# Nanobody mutations at an acidic loop of an AAA family ATPase

A loop glutamate lies at the centre of this site on the target, an AAA family ATPase from Chloroflexota, and touches all three complementarity-determining regions (CDRs) of the starting nanobody. All structures and outcomes here are computed predictions and may not reflect real binding.

Target sequence: MPGAVEPSHPRIAIVGPCGAGKSTLAAGLSARHFNAHQIAQEHSYVPNMWQVVSKPDILIYLDASFESCNQRKRLDWNLKDHAEQIHRLRHAREYCEIYILTDGLTPDEILTHAVQALEGLI

Starting nanobody: QVQLVESGGGMVQPGGSLRLSCAASGFTFSHYIISWVRRAPGKGPEWVSTIGKRGSYRNYADSVKGRFTISRDNAKNTLYLQMNSLKPEDTALYYCAAQRHVFGPAHWGQGTQVTVSS

This is the structural model for those sequences.
């Protein structure tokens, strides 16, 4: 179809390591009427699972250092666990339209950044 | 060496059509968001259209919706803009711009001139 027809409500997927703030961002974007959902890509051995199961129009990658993840999510895990999650996210990292490094940011700051980036696309 | 080269511009009467191309080299084209931006004489840059890395996300400025179609062929490293129902206010130098992410640094082409006049 020629370019007059596009999704009136693009599907937005959010990926990132545990503790990066995916569920909080998804809730914040949904409260602002964006069609947003998280995908547990960090737990998948299939690198492009995010694409196959959701087919999103826009992919947001929330990145976080091991230190940030550990502080936010009092998890009993280590650098190797984090590095494995980052490895599982490698395909999503190359194909995301929106990349946000969340270290040092509050949930509200992450939401603001994501909204600004989406307004640049939408 | 990163390059973006626009082509397909020219002179056309109101109501006419043109198809612009942007040929990319020196980077992995499918890893980039690509946009068309235009600059009319005496004016600043105006965003025209953006296409996502996979081609499924496409968006347009209100002034061109319904008349312009962005597309990409990642196998040929080429971006397109089909422009129909052209108006004198579409007269501008049209650039393609490639970014890995929204707000990331952009690579720009040199532009191709589109002139719409009687």
């Amino acid at each position: 179809m020629p370019g007059a027809v596009e999704p009136s409500h693009p599907r937005i997927a959010i990926v990132g390591p545990c503790g990066a703030g995916k569920s909080t961002l998804a809730a914040g974007l949904s409260a602002r009427h964006f069609n947003a959902h998280q995908i547990a890509q960090e737990h998948s051995y299939v690198p492009n699972m995010w694409q196959v199961v959701s087919k999103p129009d826009i992919l947001i990658y929330l990145d976080a250092s091991f230190e940030s993840c550990n502080q936010r999510k009092r998890l009993d895990w280590n650098l190797k666990d984090h590095a494995e999650q980052i490895h599982r996210l490698r395909h999503a990292r190359e194909y995301c339209e929106i990349y946000i490094l969340t270290d040092g940011l509050t949930p509200d700051e992450i939401l603001t950044h994501a909204v600004q980036a989406l307004e640049g696309l939408i | 060496q990163v390059q973006l080269v626009e082509s397909g511009g020219g002179m056309v009467q109101p109501g006419g059509s043109l198809r612009l191309s942007c040929a990319a080299s020196g980077f992995t084209f499918s890893h980039y968001i690509i946009s068309w931006v235009r600059r009319a004489p005496g004016k600043g840059p105006e965003w025209v259209s953006t296409i996502g890395k996979r081609g499924s996300y496409r968006n347009y400025a209100d002034s061109v919706k319904g008349r312009f179609t962005i597309s990409r062929d990642n196998a040929k490293n080429t971006l397109y803009l089909q422009m129909n129902s052209l108006k004198p206010e579409d007269t501008a130098l049209y650039y393609c711009a490639a970014q890995r992410h929204v707000f990331g640094p952009a690579h720009w082409g040199q532009g191709t001139q589109v002139t719409v006049s009687s």

Numbering is sequential along each chain, not by an antibody scheme. Residues belong to the nanobody unless assigned to the target. Each mutant is compared with the parent sequence, the best design up to that point.

## Mutant 1

In predicted binding, p.Lys53Val/p.Arg54Leu greatly underperforms the parent sequence. In CDR2, Lys53 hydrogen-bonds to the backbone of target Glu94 and Cys96, while Arg54 forms a salt bridge with the central glutamate, target Glu97. Aliphatic side chains can do neither, which may explain why the mutant cannot be placed reliably.

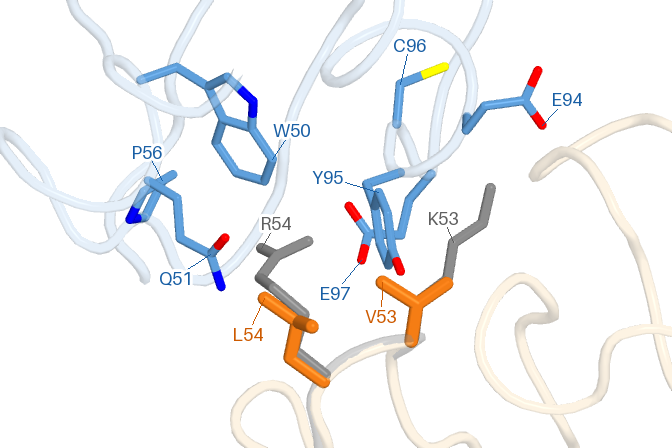
The p.Lys53Val/p.Arg54Leu mutations are overlaid on the parent pose, with old side chains gray, new ones orange and target residues, including Glu94 and Glu97, blue. Throughout, dashed lines are the polar contacts of just the one model drawn; the text counts only contacts that most of the models share.

## Mutant 2

With p.Arg100Lys, predicted affinity improves, and the mutation is carried forward. Either residue at this CDR3 position forms a salt bridge with Glu94 in a target helix, so the contacts alone do not explain the preference for lysine.

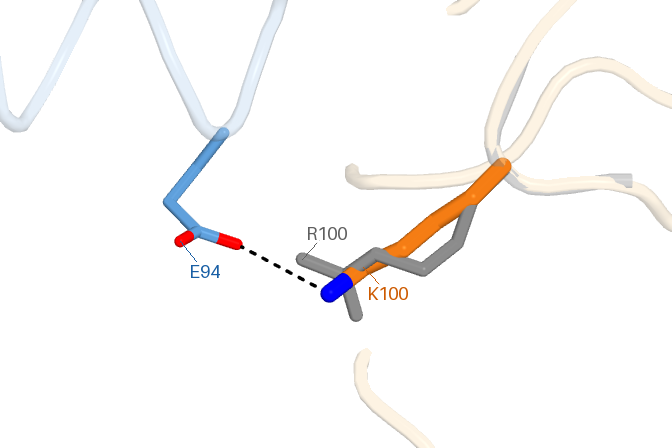
The p.Arg100Lys mutation is shown beside target Glu94.

## Mutant 3

Should p.Arg54Leu/p.Tyr57Met/p.Asn59Trp/p.His101Ile be introduced, recognition is expected to deteriorate sharply. In the parent sequence, Arg54 pairs with target Glu97, His101 rests against it, and Tyr57 and Asn59 hydrogen-bond to the target's C-terminal backbone. No credible complex emerges, possibly because the hydrophobic replacements leave these polar groups without partners.

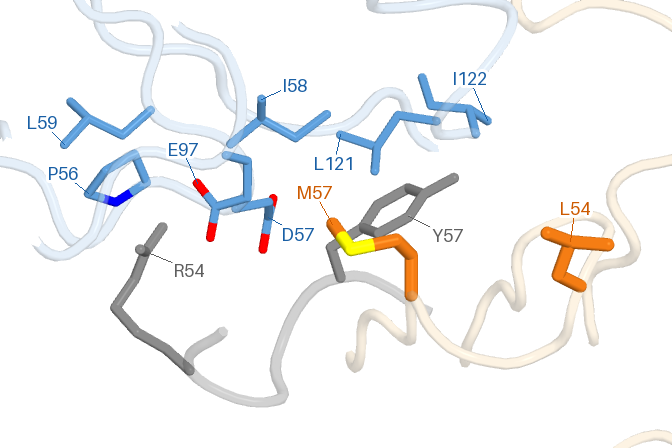
The p.Arg54Leu/p.Tyr57Met mutations appear with target Asp57, Glu97 and Leu121.

## Mutant 4

Modelled binding of p.Gly52Met parallels that of the parent sequence, which is retained. Gly52 in CDR2 only grazes target Glu97, whereas methionine lies against target Ile58, Glu97 and Leu121. Meanwhile, Tyr57 gives up target Ile58 and Leu121 and gains target Pro10, so gains and losses may cancel.

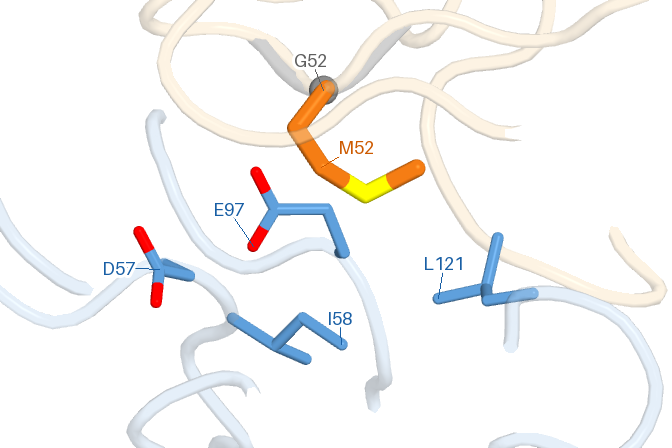
The p.Gly52Met mutation is shown among target Ile58, Glu97 and Leu121.

## Mutant 5

With p.Ser56Lys/p.Asn59Asp, computed affinity worsens greatly. The original CDR2 residues form hydrogen bonds, Ser56 to target Asp57 and Asn59 to the backbone of target Leu121. The mutant has no dependable binding mode. Lysine may be too long despite its complementary charge, and aspartate lacks asparagine's hydrogen-bond donor.

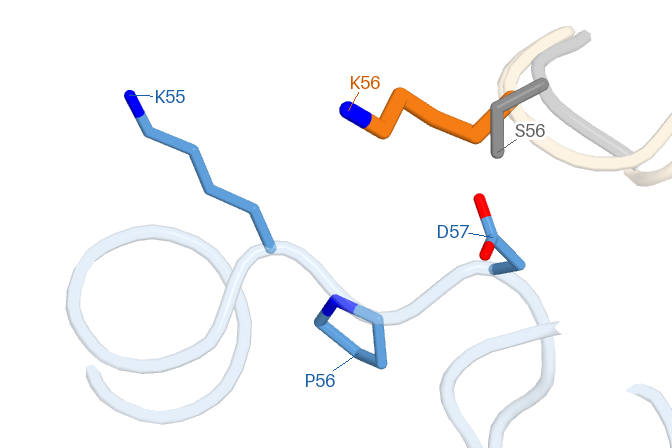
The p.Ser56Lys mutation appears near target Lys55, Pro56 and Asp57.

## Mutant 6

Should p.Ser56Asn/p.Tyr57Lys/p.Asn59Tyr/p.His101Leu be made, recognition is predicted to decline steeply. The mutations alter CDR2 residues that hydrogen-bond to target Asp57, Leu121 and Ile122, and remove the histidine ring lying against target Tyr99. The mutant's placement is uncertain, and no single change can be blamed.

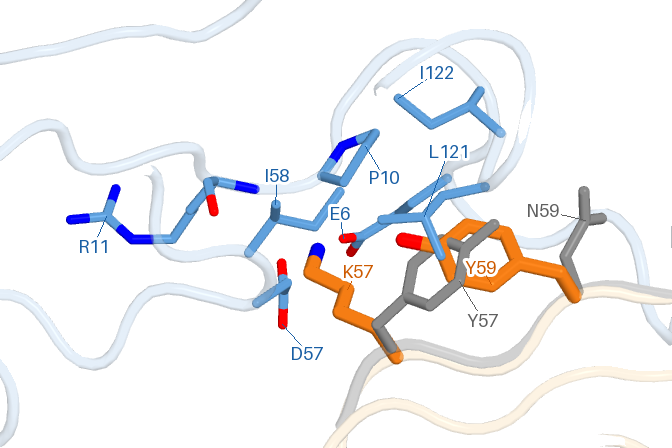
The p.Tyr57Lys/p.Asn59Tyr mutations are overlaid on the parent pose near target Asp57, Leu121 and Ile122.

## Mutant 7

In predicted binding, p.His31Gln/p.Gly52Met/p.Ser56Thr/p.Arg58Ser outperforms the parent sequence and replaces it. Gln31 in CDR1 stays against target Tyr95 but loses histidine's hydrogen bond to target Glu94. Thr56 preserves the hydrogen bond to target Asp57, and position 58 makes no lasting contact before or after.

Met52 and Tyr57 rearrange their packing as in mutant 4, while Asn59 gains a hydrogen bond to the backbone of target Ile122. Since Met52 alone is neutral, the benefit presumably involves the other mutations, with or without its help.

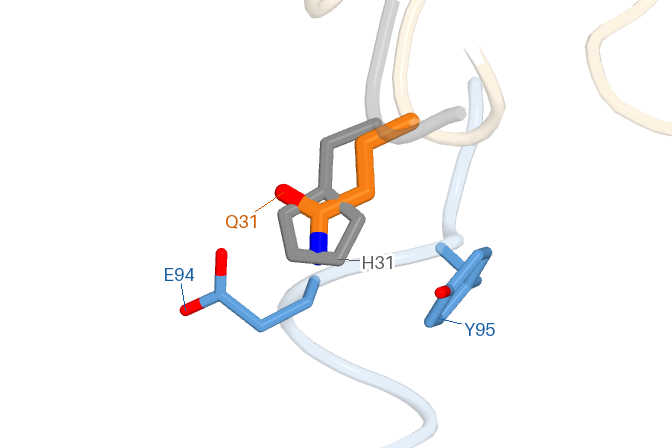
The p.His31Gln mutation is shown beside target Glu94 and Tyr95.

## Mutant 8

With p.Gln31Glu/p.Ile33Arg/p.Arg54Ile/p.Phe103Leu, predicted affinity falls sharply, and no well-defined complex forms. Glu31 would bring negative charge near target Glu94, and Arg33 may crowd the spot where isoleucine meets target Glu97 and Leu121. Also removed are Arg54's hydrogen bond to the backbone of target Pro56 and the ring covering target Gln116 and Ala117.

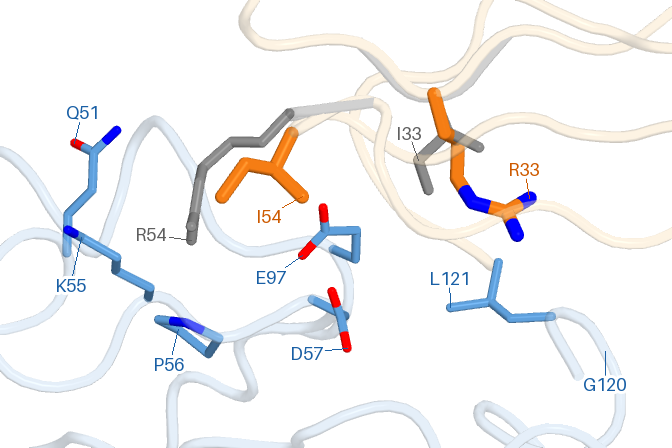
The p.Ile33Arg/p.Arg54Ile mutations are overlaid on the parent pose near target Pro56, Glu97 and Leu121.

## Mutant 9

Should p.His101Glu be introduced, recognition is expected to deteriorate. Histidine touches target Cys96 and Tyr99, whereas glutamate keeps only the latter and gains a salt bridge with target Arg93. That pairing may not repay the cost of placing a carboxylate near target Glu94 and Glu97.

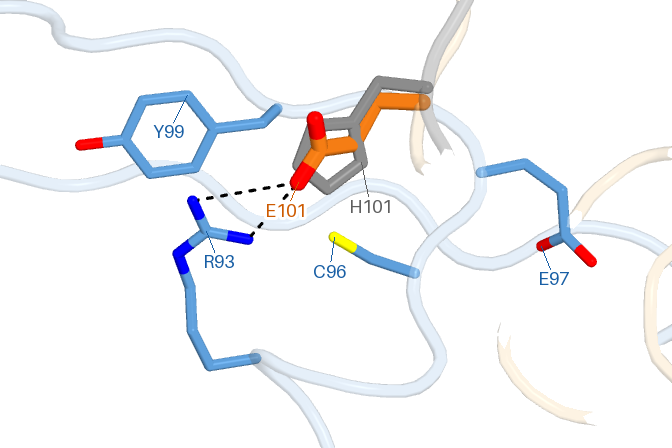
The p.His101Glu mutation appears with target Arg93, Cys96, Glu97 and Tyr99.

## Mutant 10

In modelled binding, p.Gln31Arg/p.Arg54Trp/p.His101Thr/p.Val102His falls far short of the parent sequence. Arg31 gains a salt bridge with target Glu94, and Trp54 trades the hydrogen bond to target Pro56 for packing against target Trp50 and Tyr95. Thr101 touches target Glu97 instead of Cys96 and Tyr99.

His102 retains the backbone pairing with target Glu97 but loses target Ile98, and Phe103 leaves target Gln116. A poorer CDR3 fit may outweigh the added contacts, although the individual effects cannot be separated.

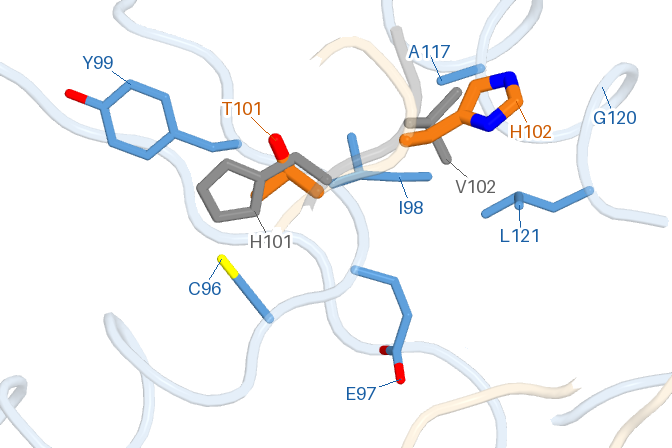
The p.His101Thr/p.Val102His mutations are shown with target Glu97, Ile98, Tyr99 and Ala117.

## Mutant 11

With p.Tyr57Met, computed affinity worsens greatly. Methionine keeps tyrosine's contacts with target Pro10, Asp57 and Ile122 and adds target Ile58, so the contacts do not explain the drop. A rigid, hydroxyl-bearing ring may suit this partly polar surface better than a flexible chain.

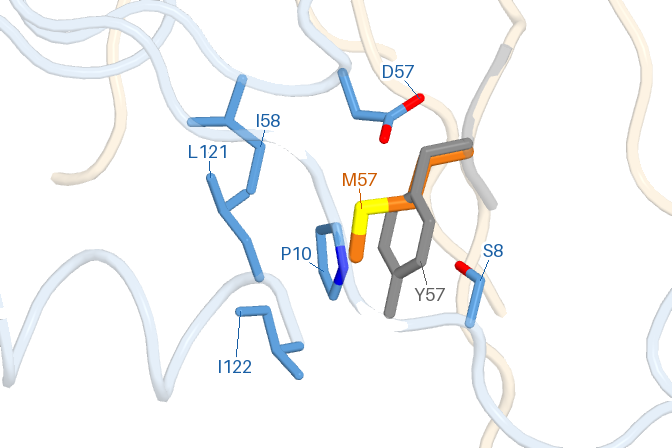
The p.Tyr57Met mutation appears among target Pro10, Asp57, Ile58 and Ile122.

## Mutant 12

Should p.Ser30Ile/p.Gln31Tyr/p.Lys53Met/p.Thr56His be made, recognition is predicted to deteriorate severely, leaving no reliable placement. Methionine approximates lysine's shape but cannot donate its hydrogen bonds to the backbone of target Glu94 and Cys96. Extra bulk at positions 30 and 31, beside target Tyr95, and at 56, beside target Asp57, may also contribute.

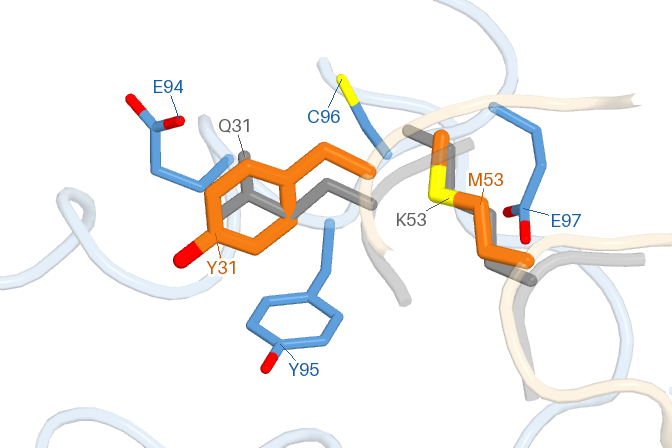
The p.Gln31Tyr/p.Lys53Met mutations are shown along target Glu94 to Glu97.

## Mutant 13

In predicted binding, p.Lys53Phe/p.Asn59Leu/p.Lys100Ala/p.Phe103Tyr greatly underperforms the parent sequence. Both lysines engaging target Glu94 disappear, as does the amide bonded to target Ile122, while position 103 gains a hydroxyl near target Ala117. The lost polar interactions may explain why no convincing complex is found.

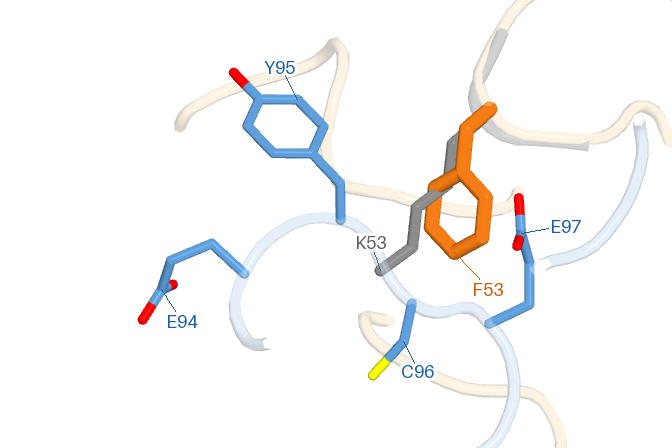
The p.Lys53Phe mutation is overlaid on the parent pose beside target Glu94 to Glu97.

## Mutant 14

With p.Gly104Ser/p.Ala106Phe, predicted affinity improves, and both mutations are carried forward. Neither CDR3 position consistently touches the target before or after, but His101 regains contact with target Glu97. The effect may be indirect, perhaps through a better-supported loop conformation.

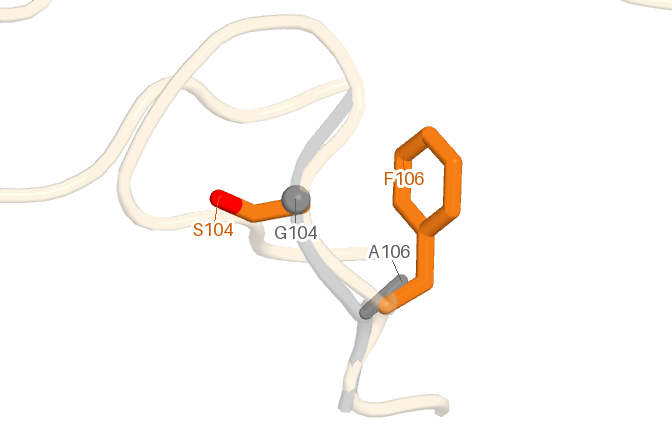
The p.Gly104Ser/p.Ala106Phe mutations are shown with no target residue close enough to draw.

## Mutant 15

Should p.Met52Tyr/p.Tyr57Gln be introduced, recognition is expected to weaken greatly. Tyr52 hydrogen-bonds to the backbone of target Leu121 but loses target Ile58, while Gln57 hydrogen-bonds to target Ser8 but loses target Asp57 and Ile122. The nanobody shifts, separating Arg54 from target Gln51 and breaking Asn59's bond to target Ile122. The new hydrogen bonds apparently cannot compensate.

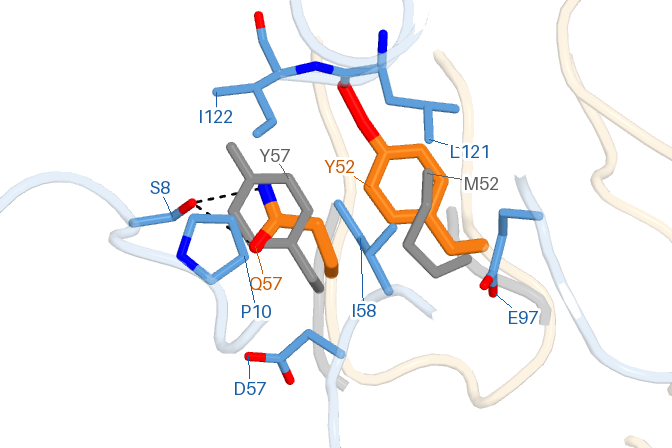
The p.Met52Tyr/p.Tyr57Gln mutations appear with target Ser8, Ile58, Leu121 and Ile122.

## Mutant 16

In modelled binding, p.Tyr57Ser/p.His101Lys trails far behind the parent sequence. Ser57 retains target Asp57 but no longer reaches target Ser8, Pro10 or Ile122. Lys101 adds hydrogen bonds to the backbone of target Arg93, Glu94 and Cys96, while Met52 and Lys100 lose packing against target Glu97 and Glu94, respectively. Given mutant 11, losing the tyrosine is a plausible cause.

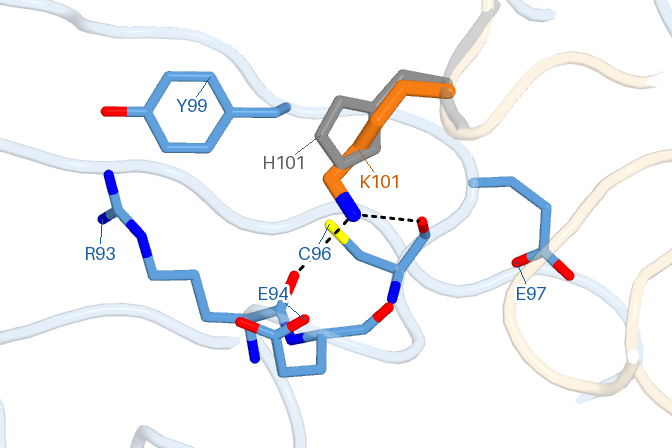
The p.His101Lys mutation is shown with target Arg93, Glu94 and Cys96.

## The best design and what the target favors

Mutant 14 is the best overall, with far better predicted binding than the starting nanobody. It carries p.His31Gln/p.Gly52Met/p.Ser56Thr/p.Arg58Ser/p.Arg100Lys/p.Gly104Ser/p.Ala106Phe.

Final sequence: QVQLVESGGGMVQPGGSLRLSCAASGFTFSQYIISWVRRAPGKGPEWVSTIMKRGTYSNYADSVKGRFTISRDNAKNTLYLQMNSLKPEDTALYYCAAQKHVFSPFHWGQGTQVTVSS

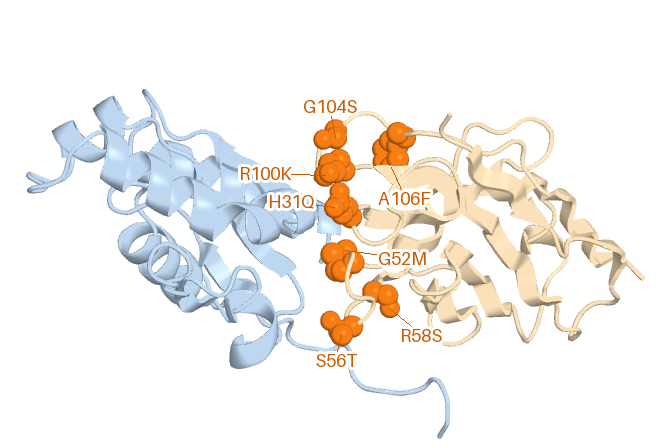
The final complex shows the target in pale blue and the nanobody in pale orange, with side chains that differ from the start as orange spheres.

The predictions favor basic, hydrogen-bonding side chains along target Glu94 to Glu97: Lys53 for the backbone and Lys100 for the salt bridge, with His101 packed alongside. Hydrophobic residues complete the core, with Met52 against target Ile58 and Leu121, Val102 against target Ile98 and Ala117, and Phe103 on the target's C-terminal helix. They also favor aromatic Tyr57, flanked by the small hydrogen-bonding residues Thr56 and Asn59, and they can reward CDR3 changes outside the contact surface.

Single mutations argue against glutamate at 101 and methionine at 57, and every other mutant lacking Tyr57 also fares poorly. Hydrophobic replacements of Lys53 or Arg54 appear best avoided, although that evidence comes only from combinations. Extra contacts alone do not ensure better predicted binding, particularly when existing packing is lost.